# Nanobody replacements against a NifU domain protein

The target is the NIF system FeS cluster assembly NifU N-terminal domain-containing protein from the Parcubacteria group.

Target sequence: MEDELYKEYILQTYRNPRNKYAIIDPDVIGKESNTLCGDEITIYAHVHNGVVTTMSFTGDGCAISQAASSLLTEYAKGKQLKEIQNMTHKDIEQLLGISLSMVRARCALLPIHALRHAKKVAHNNTYVGN

Starting nanobody, numbered sequentially along the chain: EVQLVESGGGLVQPGGSLRLSCAASDYLSSFALVGWYRQAPGKGREFVAAIDSSGSPNYADSVKGRFTISRDNSKNTVYLQMNSLRAEDTAVYYCAALESVDTYRSYWGQGTQVTVSS

Predicted complex (target, then binder):
């Protein structure tokens, strides 16, 4: 069954995620939670001229939210941040390779929602060499 | 404004240990993240470790199992215990923090030198 192959891909991504680490000095940071399940995802990015140079995530969540975060952060490198923020439910399904129920779609969209609510980070130099 | 003061750097033999400290001038609860980057001569800045407000640590692959990050809220201090040190750990170690009270703001310490000499 094709759904079983996709489940294994998602579980492998969940077990060995890419880009799961913190950035202490990001250019943007977004946080989103799923209050029903207690899932929480934080997305960090470095952005140069609107283009994502690095994107990472931290947090705990179900296999779908973790896999979506891992795949999204990998996909985003070299893309316009605005393009990633404008991704839809259909775009996330294509990224994951599965069709999603409404409940699972909420989990899969968590990193997108985090980015839509992202805040800019001010970079203060407490030690200034400039 | 927030100040971060590193200490504990020095010269150590391979296989040895050092503990770095980062004292913050504000409560640790004001920071979403506090942690460490390092920079070796002629190389880019590299993430080492971070600890969030809940005490959850995160490590670079190159230091997992050898370094431990911890926090002491009563002293407003974050520690990096570095064990099994290697020559490639030689670098200036910078404390960094991400404040998250009203807006997000990042801060850096001045750095402390760690030298692992065979």
């Amino acid at each position: 069954m094709e759904d079983e192959l996709y489940k294994e891909y998602i579980l492998q991504t969940y077990r060995n995620p890419r880009n799961k680490y913190a950035i202490i000095d990001p250019d943007v940071i977004g946080k989103e939670s799923n209050t029903l399940c207690g899932d929480e995802i934080t997305i960090y990015a470095h952005v140069h001229n609107g283009v994502v140079t690095t994107m990472s995530f931290t947090g705990d969540g179900c296999a779908i939210s973790q896999a979506a975060s891992s795949l999204l952060t990998e996909y985003a490198k070299g893309k316009q941040l605005k393009e990633i923020q404008n991704m839809t439910h259909k775009d996330i399904e294509q990224l994951l390779g599965i069709s999603l129920s409404m409940v699972r779609a909420r989990c899969a969209l968590l990193p997108i929602h985090a980015l839509r609510h992202a805040k800019k980070v001010a970079h203060n130099n407490t030690y200034v060499g400039n | 404004e927030v100040q971060l003061v590193e200490s504990g750097g020095g010269l150590v033999q391979p296989g040895g240990s050092l503990r770095l400290s980062c004292a913050a001038s504000d409560y640790l609860s004001s920071f979403a993240l506090v942690g460490w980057y390092r920079q070796a001569p002629g190389k880019g800045r590299e993430f080492v470790a971070a600890i969030d407000s809940s005490g959850s640590p995160n490590y670079a692959d190159s230091v997992k199992g050898r370094f431990t990050i911890s926090r002491d809220n009563s002293k407003n201090t974050v520690y990096l215990q570095m064990n099994s040190l290697r020559a490639e750990d030689t670098a200036v170690y910078y404390c960094a923090a991400l404040e998250s009270v009203d807006t997000y703001r990042s801060y850096w310490g001045q750095g402390t030198q760690v030298t692992v000499s065979s």

All structures and outcomes here come from computational prediction, not measurement.

## The surface around target Ile24

Design 1 changes binder asparagine 58 to aspartate and alanine 96 to threonine. Predicted affinity decreases sharply. In the parent, the best design so far, CDR2 Asn58 grazes target Tyr21 and Ala22, while CDR3 Ala96 rests against target Ile24. Threonine may crowd that isoleucine, but the variant cannot be placed reliably, so its contacts are unknown.

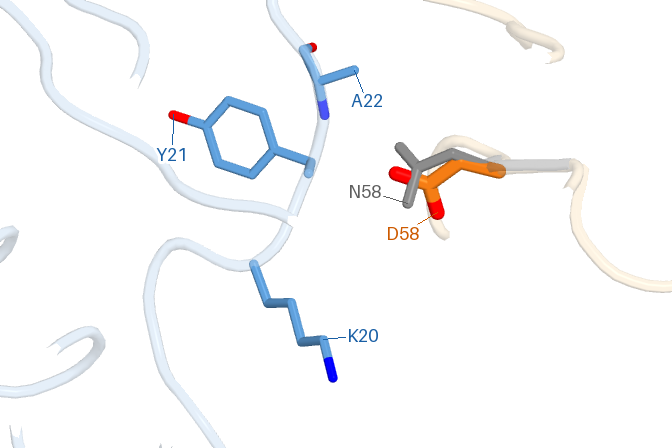
Binder asparagine 58 to aspartate, overlaid on the parent's pose, with the old side chain gray, the new one orange and target Lys20, Tyr21 and Ala22 blue. These views use one predicted model apiece and draw its polar contacts as dashes; some don't hold up in repeat predictions, and the text doesn't count them.

Design 2 changes leucine 33 to lysine, tyrosine 104 to glutamate and serine 106 to threonine, and is predicted to weaken binding greatly. The parent's Leu33, in CDR1, meets target Ala22, Ile24 and Tyr44. In CDR3, Tyr104 covers target Ile29, Lys119 and Val121, and Ser106 hydrogen-bonds to target His123. No dependable pose emerges, perhaps because the new charges face largely nonpolar surfaces.

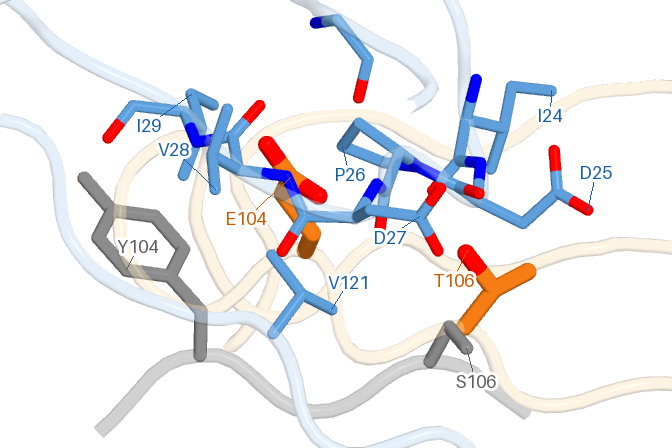
Tyrosine 104 to glutamate and serine 106 to threonine, overlaid on the parent's pose near target Ile24, Ile29 and Val121.

Design 3, glycine 35 to tyrosine with leucine 98 to methionine, is far less likely to bind, by the model. The parent's Gly35 just reaches target Ile24, and its Leu98 nestles against target Ile24, Pro26 and Val121. The variant's placement is uncertain, but an aromatic ring may not fit where glycine sits.

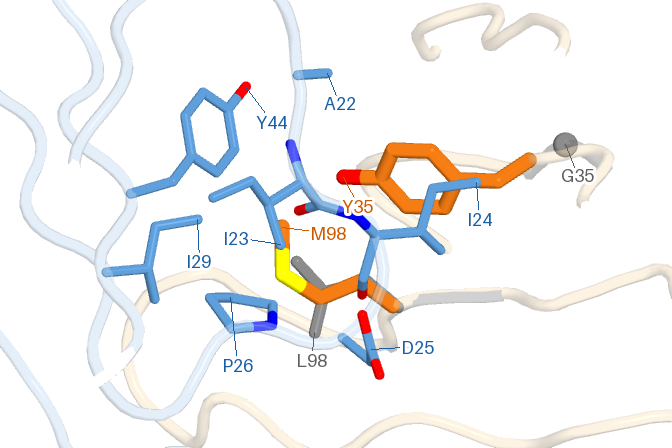
Glycine 35 to tyrosine and leucine 98 to methionine, superposed on the parent near target Ile24 and Pro26.

Design 4 changes glycine 35 to serine and serine 106 to tyrosine. The pair is predicted to be very harmful, and no clear pose results. Binder Ser106 pairs its backbone with target Ala122 and Asn124, an arrangement a bulky ring could disrupt. The added side chain at binder position 35, beside target Ile24, may also contribute.

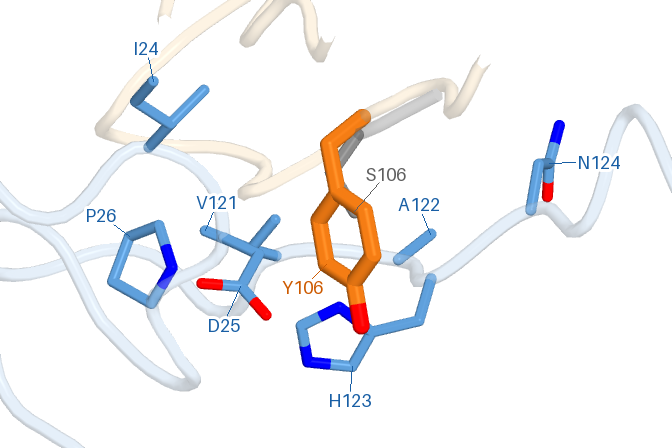
Serine 106 to tyrosine, superposed on the parent near target Asp25, Ala122 and His123.

Design 5 changes leucine 33 to glutamate and leucine 98 to proline, and predicted affinity falls steeply. Both parent leucines touch target Ile24. The new contacts cannot be assigned, though burying a carboxylate is generally costly and proline could distort CDR3.

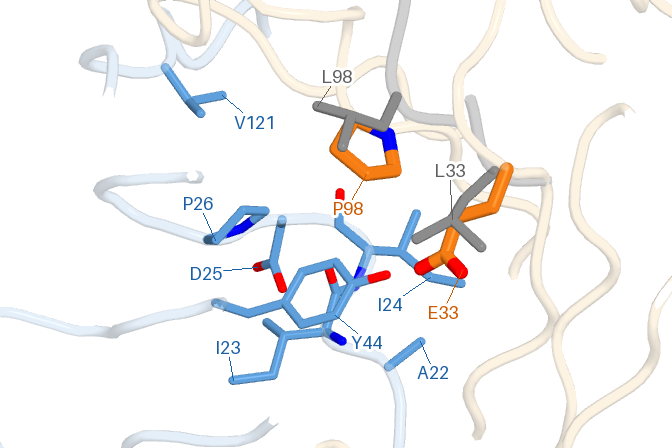
Leucine 33 to glutamate and leucine 98 to proline, overlaid on the parent's pose near target Ile24 and Tyr44.

Design 6, alanine 96 to valine with alanine 97 to serine, is predicted to diminish binding severely. Binder Ala96 lies against target Ile24, which binder Ala97 only brushes. The variant has no trustworthy pose. As with threonine in design 1, a branched side chain at 96 may be too large.

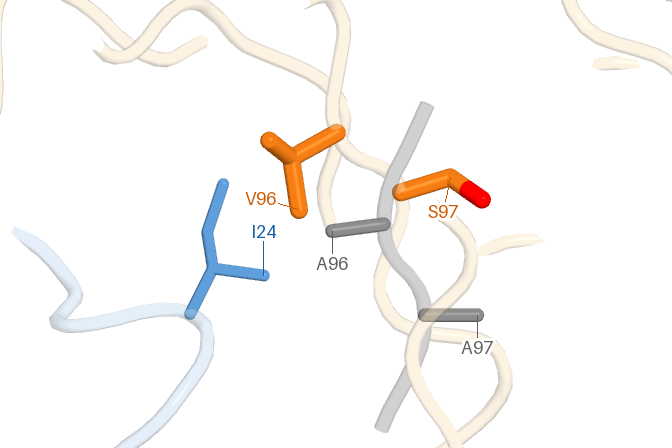
Alanine 96 to valine and alanine 97 to serine beside target Ile24.

Design 7 changes asparagine 58 to glycine, serine 106 to aspartate and tyrosine 107 to asparagine. By the model, binding becomes much less likely. In the parent, Ser106 lies against target Asp25 and Tyr107 against target Asn124. Repulsion between the aspartates is plausible, but there is no reliable pose to confirm it.

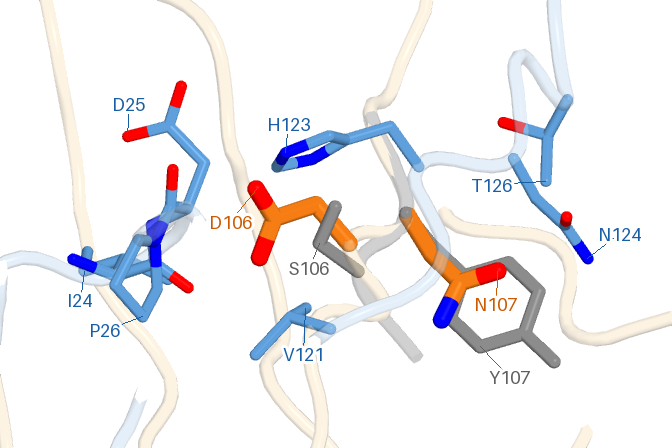
Serine 106 to aspartate and tyrosine 107 to asparagine, superposed on the parent near target Asp25 and Asn124.

Design 8 combines alanine 96 to threonine, serine 106 to isoleucine and tyrosine 107 to leucine, with a large decrease in predicted affinity. Placement is again unresolved. Isoleucine lacks the hydroxyl that binder Ser106 offers target His123, and binder Thr96 may crowd target Ile24.

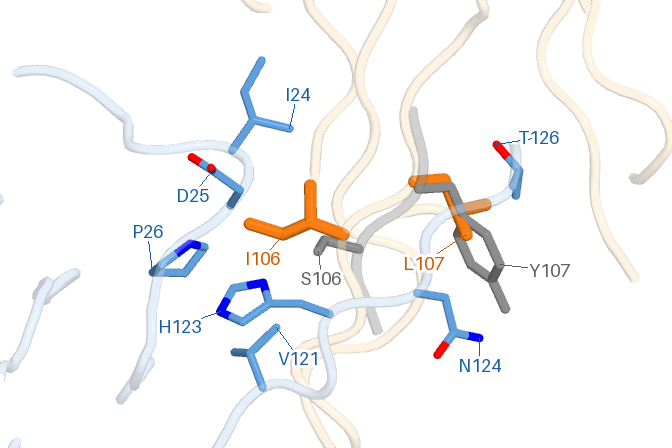
Serine 106 to isoleucine and tyrosine 107 to leucine, overlaid on the parent's pose near target His123 and Asn124.

Design 9 changes leucine 33 to methionine and alanine 97 to glutamate, and is predicted to be strongly harmful. Both parent residues border target Ile24, where extra length or charge may fit poorly, though the variant gives no firm pose. The starting nanobody remains the parent.

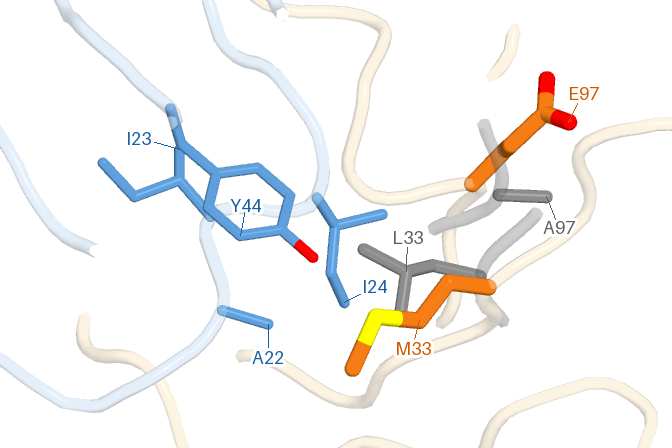
Leucine 33 to methionine and alanine 97 to glutamate, superposed on the parent near target Ile24 and Tyr44.

## The target's strands and the surrounding binder loops

Design 10 changes alanine 32 to glutamine and serine 106 to threonine. Together they are predicted to strengthen binding greatly, and this becomes the parent. In CDR1, Ala32 has no lasting contact, whereas the longer, polar Gln32 hydrogen-bonds to Lys31 and Tyr44 on the target's strands.

Binder Thr106 keeps the backbone pairing with target Ala122 and Asn124. It trades the hydrogen bond to target His123 for one to the backbone of target Ile24 and rests against both residues, plausibly helped by its added methyl group. Threonine also appears in design 2, so its company seems to matter, and neither replacement can take sole credit.

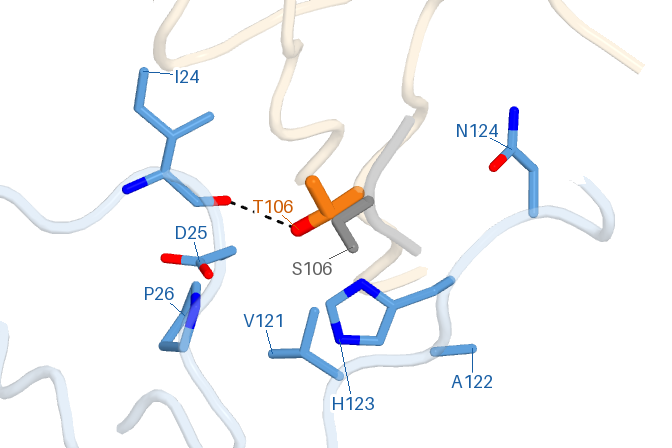
Serine 106 to threonine among target Ile24, Asp25, Ala122, His123 and Asn124.

Design 11 changes serine 53 to arginine and proline 57 to threonine. Predicted affinity drops sharply, and the parent stays. Neither CDR2 position holds a target contact before or after. Binder Arg105 loses its hydrogen bond to the backbone of target His123, but the contacts do not explain so large an effect.

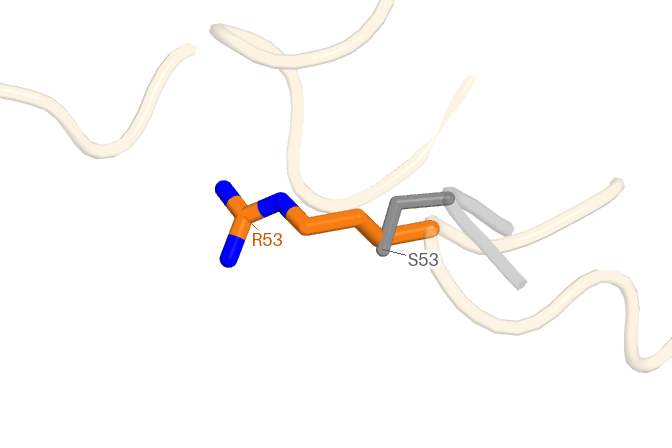
Serine 53 to arginine, with no target residue near enough to draw.

Design 12 changes valine 34 to methionine, glutamate 99 to aspartate and aspartate 102 to serine. It is predicted to boost binding, and all three carry forward. Binder residue 34 only skims target Ile24 in either form, and the other two have no persistent contact, so the effect may be indirect. Elsewhere, binder Leu33, Ser100 and Arg105 gain contact with target Ile23, Ile29 and Asn124, respectively, while binder Tyr104 and Thr106 lose target Val121 and His123.

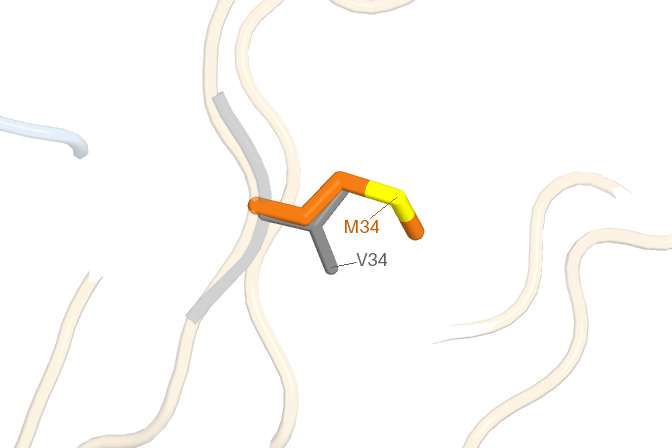
Valine 34 to methionine, with no target residue within drawing range.

## The target's Ala122 loop and nearby strands

Design 13, leucine 33 to alanine with arginine 105 to lysine, is predicted to be helpful and becomes the parent. Binder Ala33 only grazes target Ala22 and Ile24, where leucine sits snugly. Binder Lys105 keeps target Ala122 but gives up arginine's contacts with target His123 and Asn124. Meanwhile, binder Gln32 recovers hydrogen bonds to target Lys31 and Tyr44, absent in design 12, and settles against that tyrosine. A smaller neighbor may let it approach the strands, although the two replacements are not tested separately.

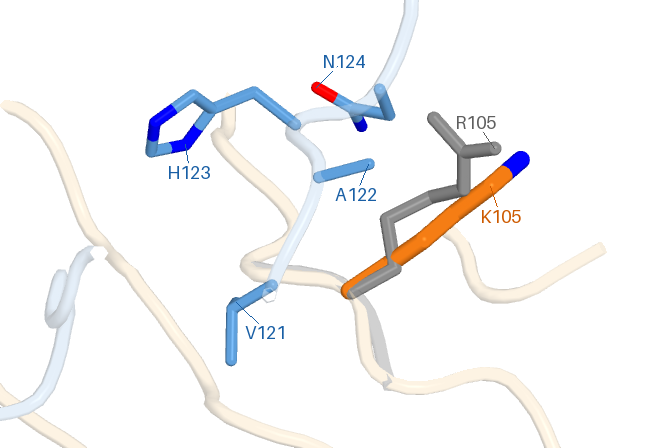
Arginine 105 to lysine beside target Val121, Ala122, His123 and Asn124.

Design 14 changes tyrosine 104 to lysine, lysine 105 to alanine and tyrosine 107 to histidine. Binding is predicted to weaken greatly, so none is kept. Binder Lys104 retains target Ile29 and the backbone bond to target Ala122, but exchanges target Lys119 for Val121. Binder Ala105 still touches target Ala122, and position 107 has no stable contact in either design. Binder Ser100 loses target Ile29 and its hydrogen bonds to target Lys31. Placing a positive charge near target lysines, where a ring used to lie, may shift CDR3.

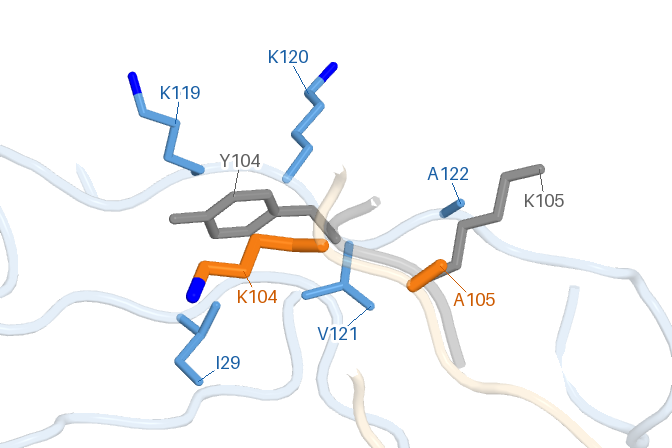
Tyrosine 104 to lysine and lysine 105 to alanine near target Ile29, Lys119 and Ala122.

Design 15 changes glutamine 32 to arginine and lysine 105 to arginine. Predicted affinity decreases, and the parent stands. Binder Arg32 hydrogen-bonds to target Thr42 and still touches target Tyr44, but loses glutamine's hydrogen bonds and brings a like charge close to target Lys31. Binder Leu98 and Ser100 also shed contacts. These costs apparently outweigh any benefit from binder Arg105 regaining target His123 and Asn124.

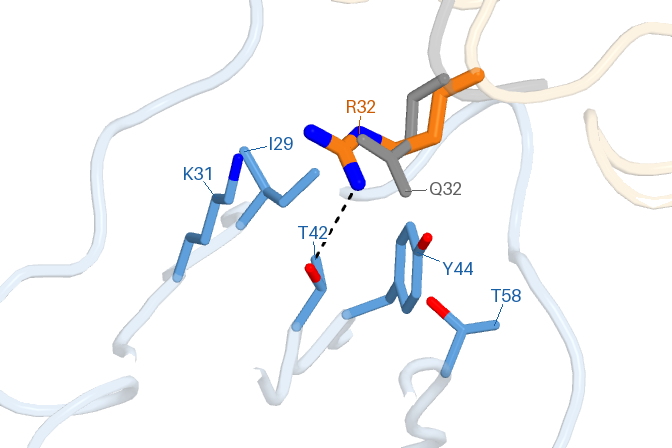
Glutamine 32 to arginine near target Lys31, Thr42 and Tyr44.

## The whole interface

Design 13 is the best overall, with a confidently modelled interface and far stronger predicted binding than the start. It carries Gln32, Ala33, Met34, Asp99, Ser102, Lys105 and Thr106.

Final sequence: EVQLVESGGGLVQPGGSLRLSCAASDYLSSFQAMGWYRQAPGKGREFVAAIDSSGSPNYADSVKGRFTISRDNSKNTVYLQMNSLRAEDTAVYYCAALDSVSTYKTYWGQGTQVTVSS

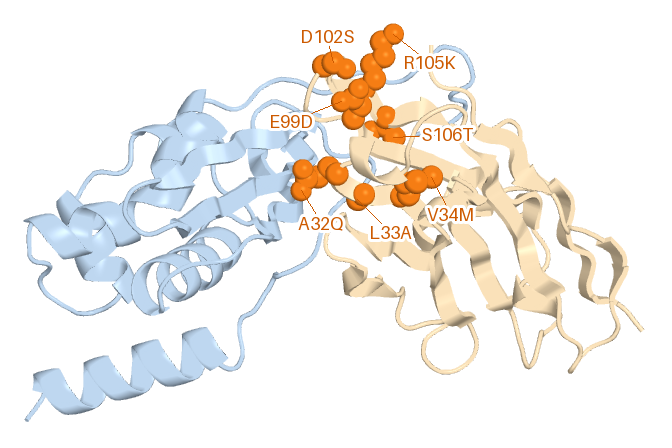
The final complex, with the target pale blue, the binder pale orange and side chains that differ from the start as orange spheres.

The predictions favor a close, mostly nonpolar fit around target Ile24, supplied by binder Tyr37, Ala50, Leu98 and Thr106. At binder position 106 they favor a small hydroxyl side chain, and at 104 an aromatic ring over target Ile29 and Lys119, with both backbones paired to target Ala122. Facing target Lys31, they favor neutral hydrogen-bonding groups such as binder Gln32 and Ser100.

They disfavor binder designs with charge at 33, 104 or 106, a positive residue at 32, larger side chains at 35, 96 or 97, or bulk beyond threonine at 106. Since every design combines replacements, these preferences remain inferences.